Nanobody design against a Thermococcus DUF2283 protein

The target is a DUF2283 domain-containing protein from Thermococcus. The site lies mostly on strands and mixes charged residues with nonpolar and aromatic ones.

Target sequence: MENNVKIIDYDPLGDSLFVRIPEGEYESSVQLDDIILDMGRINSKPGVIGLEILDASKKFKISPYLLSRGVQELHAEIKIGKKEIVVSVFIRVLQRGKRKEDRMEFLASNQGLPPLNAMI

Starting nanobody: QVQLQESGGGLVQAGGSLKLSCTASGLTFSSYAMGWFRQIARKKREFVASISSDGGSTNYLDSVKGRFIISRDDAKNTLYLQMNSLKPEDTAVYYCAASPRDLISGNPNRYIYWGQGTQVTVSS

Predicted complex (target, then binder):
């Protein structure tokens, strides 16, 4: 995986956490329960160019205030297999100088996406 | 290649009106939520208005509510912004933007395609 510039953002009104690679060429979006994947191309190669996590404060048990102000790291590994899609998310926030980290795994059935492994 | 092209900007007196257009190519326009943003030099880009892909939902910056009307014509692949009762503080470069998600977000990070911008200048 190339090291691409990414944008990390939290929308407190919608309680969604968002990552996007601005250089990516968008092709389609797929919603997998509370995860939305933006599929596209990076340097003409198939990839995941965006990721949105719905209900993020509830899933990570991190307040919307802290998600708005304190996200230090957010990245994900996306494994699209023939039958299943696995999204493994890592988040780190900083609250009063203390690190709070969490990892989440999301599973969904693959309903027609070509197999692909990606990091975002 | 997706292209968004704004037009209709110009110089207008305070109290006047302008209608901005944004034509889109290289995408299925009816599948995109659309938005207008504006930028004054050396400041961050400000949300103005957004409209859902089916046209049924809109969102506006509070200071333009009642004065600006966003609309879309999917047959022409065109987004519009009718700007009425213009004030000098509306002076900016106006950008149209598209999001593949059907939401009327004011967050510029949700929009993946952007136009080049059109200048609107409102004289006192």

All structures and binding effects here are computed, not measured, and may be mistaken. Residues are numbered sequentially along each chain, not by an antibody scheme. Every change falls in the binder's CDR3 loop and is made on the current lead, the best design so far.

Round 1. Assume N107H is introduced into the starting design, which has no reliable pose from which to read N107's contacts. Is binding predicted to drop? Result: No, it is predicted to rise, and N107H is carried forward. H107 hydrogen-bonds to target D9 and packs against D9 and D11. Its ring probably suits these acids by offering both a donor and a flat surface.

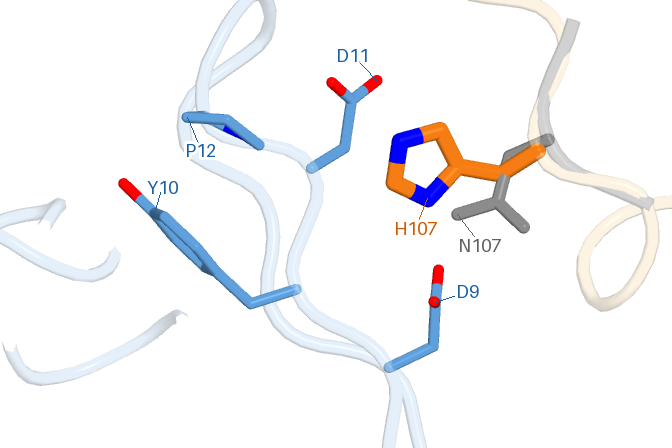
N107H beside target D9 and D11, with the old side chain gray, the new one orange and target residues blue. Here and below, any dashes link polar atoms that lie close in one sampled model; the description keeps to bonds found in a majority of the models.

Round 2. Binder N109 rests against target I7 and D9 and makes a backbone hydrogen bond with R20. Is N109W likely to harm binding? Result: No, it is likely neutral, and the lead stands. W109 lies against target I7, R20 and P22. Binder S105 gains a hydrogen bond to D9, while H107 loses its own and its D11 contact, so gains and losses may cancel.

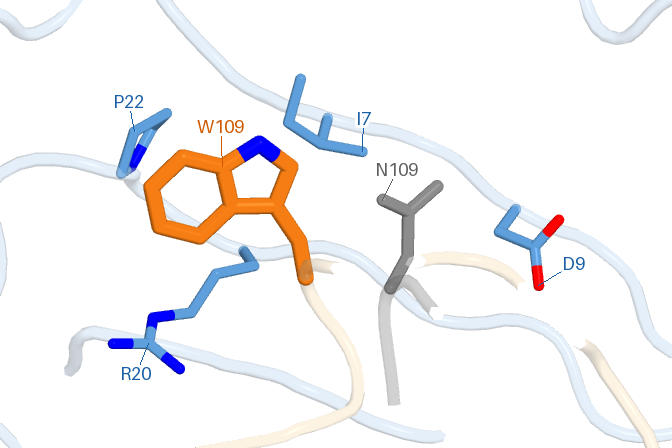
N109W near target I7, D9, R20 and P22.

Round 3. Binder R110 forms salt bridges with target D9 and E52, hydrogen-bonds to S16 and lies against F18; Y111 only grazes target R20. Are R110K and Y111L together predicted to be enhancing, neutral or detrimental? Result: Detrimental, and both are discarded. No reliable pose emerges. Lysine may be unable to reach all of arginine's partners, but either change could be responsible.

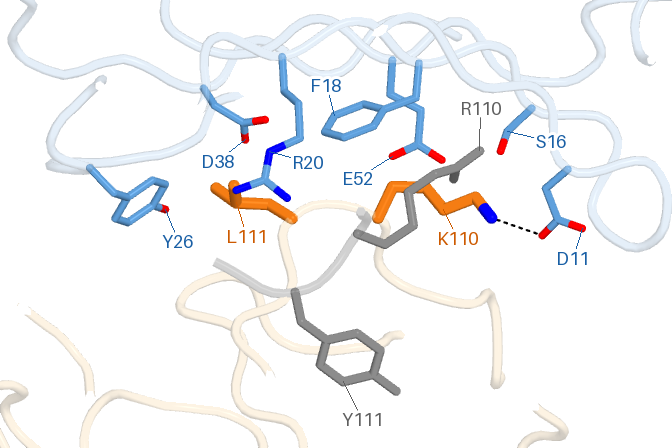
R110K and Y111L with target S16, F18, R20 and E52.

Round 4. Assume R110Y alone replaces the arginine linking target D9, S16, F18 and E52. Is binding predicted to drop? Result: Yes, sharply, so R110 stays. The placement becomes uncertain. Tyrosine could cover F18, but presumably cannot replace a positive charge between two acids.

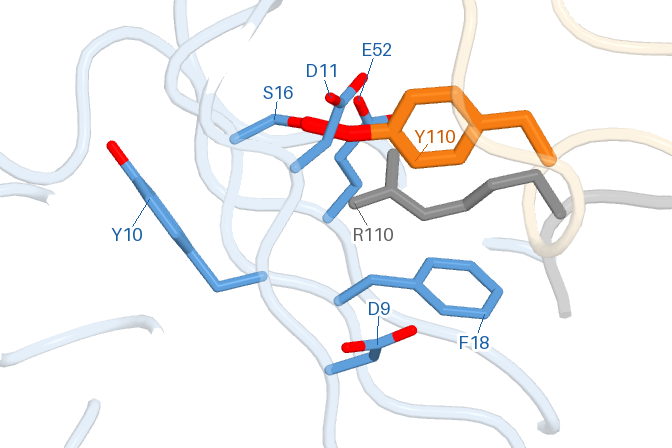
R110Y among target D9, S16, F18 and E52.

Round 5. Binder P100 touches target Y26, while R101 lies on I36 and forms salt bridges with D38 and E52. Are P100G and R101L together likely to harm binding? Result: Yes, likely very harmful, and neither is kept. The model finds no dependable pose. Leucine cannot form salt bridges and glycine may loosen the loop, though their effects cannot be separated here.

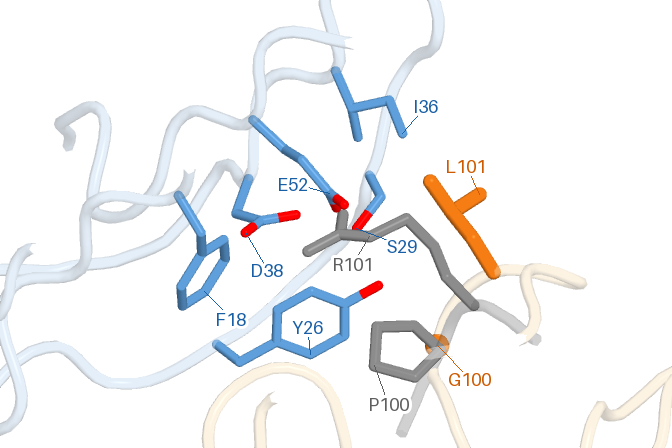
P100G and R101L near target Y26, I36, D38 and E52.

Round 6. Binder Y113 just brushes target Y26. How does Y113D affect predicted affinity: enhancing, neutral or detrimental? Result: Strongly detrimental, and the lead is unchanged. No convincing pose remains. So light a contact hardly explains this; perhaps the ring supports the loop, or an acidic site disfavors added negative charge.

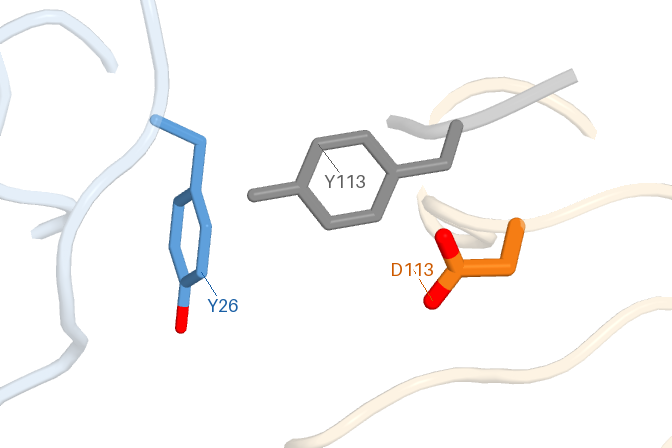
Y113D beside target Y26.

Round 7. Assume P100S replaces the proline resting on target Y26. Is binding predicted to drop? Result: Yes, steeply, and it is set aside. The binder has no trustworthy placement. A small polar side chain is probably a poor partner for Y26's ring.

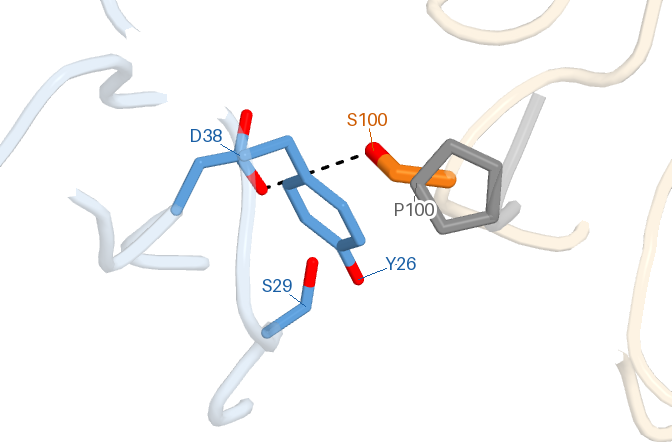
P100S near target Y26, S29 and D38.

Round 8. Binder I104 has no consistent target contact, and Y113 skims target Y26. Are I104G and Y113W together likely to harm binding? Result: No, they are likely beneficial, and both join the lead. W113 now packs against Y26, while G104 still lacks a consistent contact. The larger ring may fit better, or glycine may ease the loop's turn; neither is tested alone.

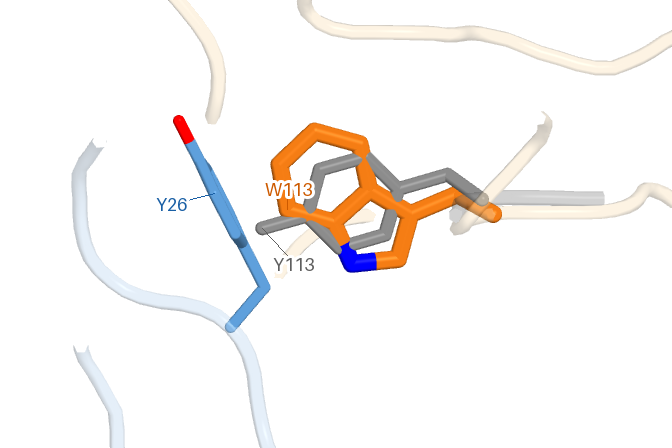
Y113W beside target Y26.

Round 9. Binder N109 still touches target I7 and D9 and has its backbone bond with R20. Is N109D predicted to be enhancing, neutral or detrimental? Result: Detrimental, so N109 stays. D109 keeps I7 and R20 but leaves D9. Binder R110 loses a hydrogen bond to D9's backbone, and S105 replaces H107 against target D11. Repulsion from D9 is a plausible cause.

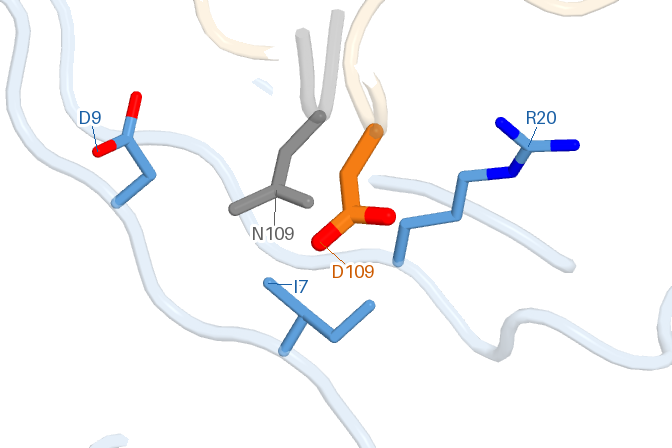
N109D with target I7, D9 and R20.

Round 10. Binder R101 now hydrogen-bonds to target S29 as well as contacting I36, D38 and E52. Assume R101K is introduced. Is binding predicted to drop? Result: Yes, greatly, and it is rejected. The pose can no longer be trusted. Lysine keeps the charge, which suggests that arginine's broad, multi-donor tip is what spans the two acids.

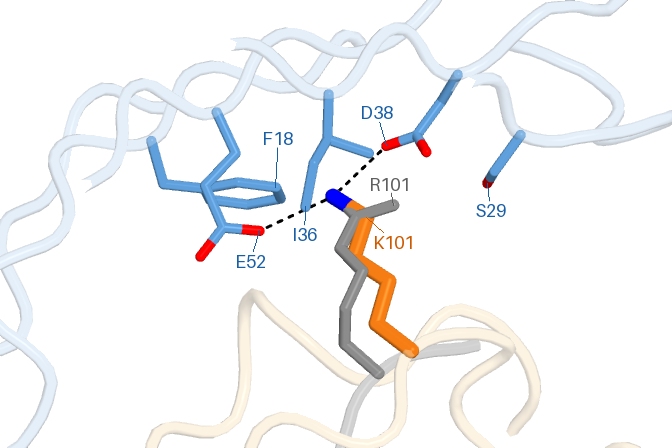
R101K among target S29, I36, D38 and E52.

Round 11. Binder Y111 makes only glancing contact with target R20. Is Y111R likely to harm binding? Result: Yes, likely very harmful, so Y111 remains. No firm pose is found. The old contact explains little; arginine might repel R20, or tyrosine might help shape the loop.

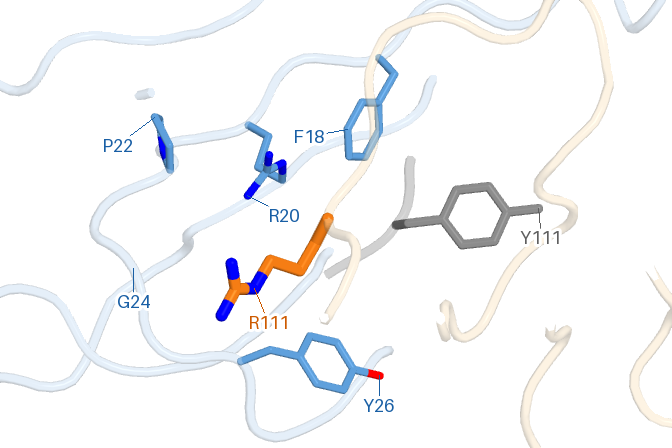
Y111R, laid onto the earlier design's pose, near target F18, R20 and Y26.

Round 12. Binder P100 sits on target Y26, and P108 has no lasting target contact. Are P100L and P108E together predicted to be enhancing, neutral or detrimental? Result: Enhancing, and both are carried forward. L100 reaches target Y26 and D38, while E108 makes no regular contact. Binder R110 adds packing on D9, and I112 on R20. Leucine's nonpolar bulk may help where serine did not, but the credit belongs to the pair.

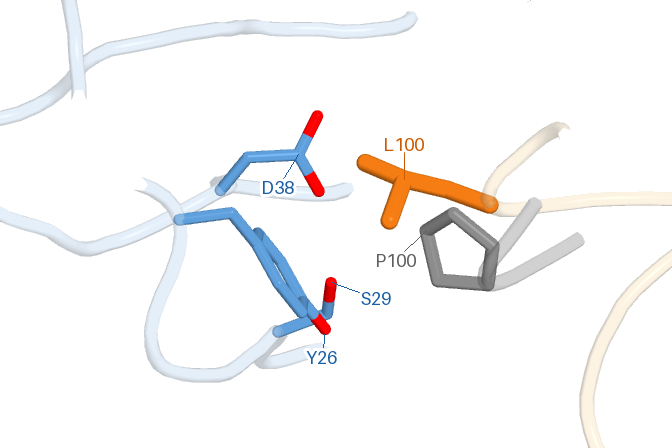
P100L with target Y26, S29 and D38.

Round 13. Assume R101S replaces the arginine contacting target S29, I36, D38 and E52. Is binding predicted to drop? Result: Yes, by a wide margin, and the lead holds. No credible pose results. Serine is uncharged and probably too short to connect these partners.

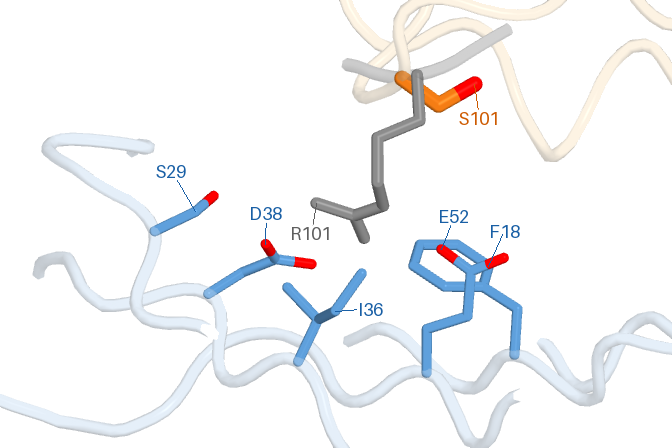
R101S, laid onto the earlier design's pose, near target S29, I36, D38 and E52.

Round 14. Binder L103 scarcely reaches target D11. Is L103F likely to harm binding? Result: No, it is likely beneficial, and it enters the lead. F103 packs against target G14, S16, E52 and L54, although binder R101 loses its hydrogen bond to S29. The ring appears to cover a patch that leucine left open.

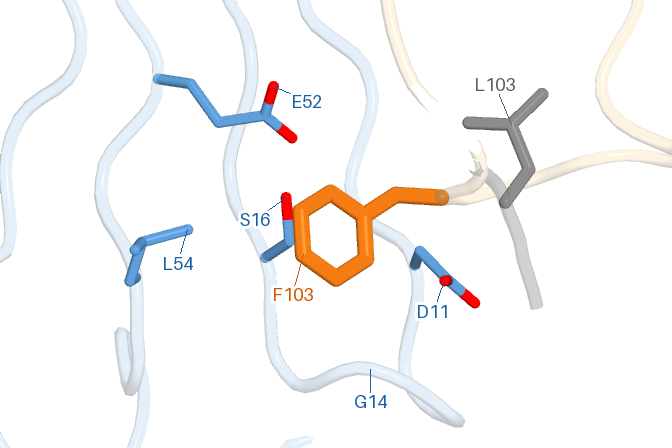
L103F among target G14, S16, E52 and L54.

Round 15. With F103 present, binder R101 lies against target I36 and E52 and pairs with D38 and E52. Is R101K here predicted to be enhancing, neutral or detrimental? Result: Strongly detrimental, so arginine is retained. The placement is again unreliable, suggesting that added packing nearby cannot substitute for arginine's geometry.

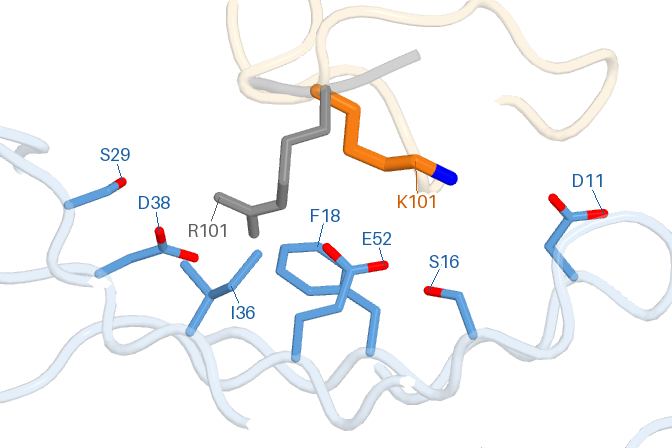
R101K, laid onto the earlier design's pose, near target I36, D38 and E52.

Round 16. Binder Y111 now makes a backbone hydrogen bond with target R20. Assume Y111N is introduced. Is binding predicted to drop? Result: Yes, heavily, and it is discarded. N111 touches target F18 and R20 and hydrogen-bonds to R20, but the pose shifts. Binder V2, L27 and T28 meet target P22, while R101 loses packing on E52, and F103 on S16 and E52. Tyrosine may hold the loop in position for those contacts.

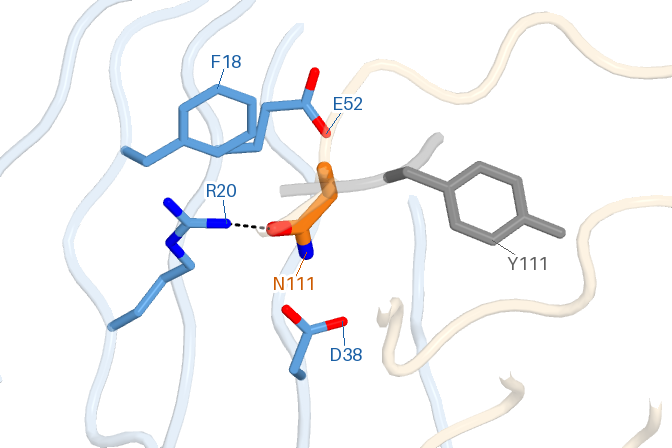
Y111N near target F18 and R20, with the old binder laid onto the new pose.

The best design is the lead from round 14, carrying P100L, L103F, I104G, N107H, P108E and Y113W. Its interface is modelled with confidence, and its predicted binding is far better than the starting design's.

Final nanobody: QVQLQESGGGLVQAGGSLKLSCTASGLTFSSYAMGWFRQIARKKREFVASISSDGGSTNYLDSVKGRFIISRDDAKNTLYLQMNSLKPEDTAVYYCAASLRDFGSGHENRYIWWGQGTQVTVSS

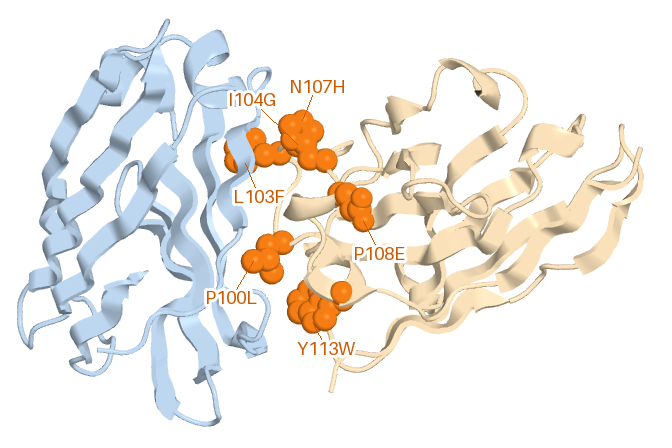
The whole final complex, with the target pale blue, the binder pale orange and side chains that differ from the start as orange spheres.

The predictions favor two binder arginines at the center: R101 bridging target D38 and E52, and R110 bridging D9 and E52. Around them, they favor histidine at 107 against target D9 and D11, and phenylalanine at 103 over G14, S16, E52 and L54. Target Y26 appears to suit nonpolar and aromatic partners, here binder L100, I112 and W113, although L100 and W113 each arrive with a second change. Binder G104 makes a backbone hydrogen bond with target D11, and N109 and Y111 do so with R20. Position 109 tolerates tryptophan, while 111 fares best as tyrosine. The predictions disfavor replacing either arginine, even with lysine at 101, putting aspartate at 109 or 113, placing serine at 100, and giving up the ring at 111.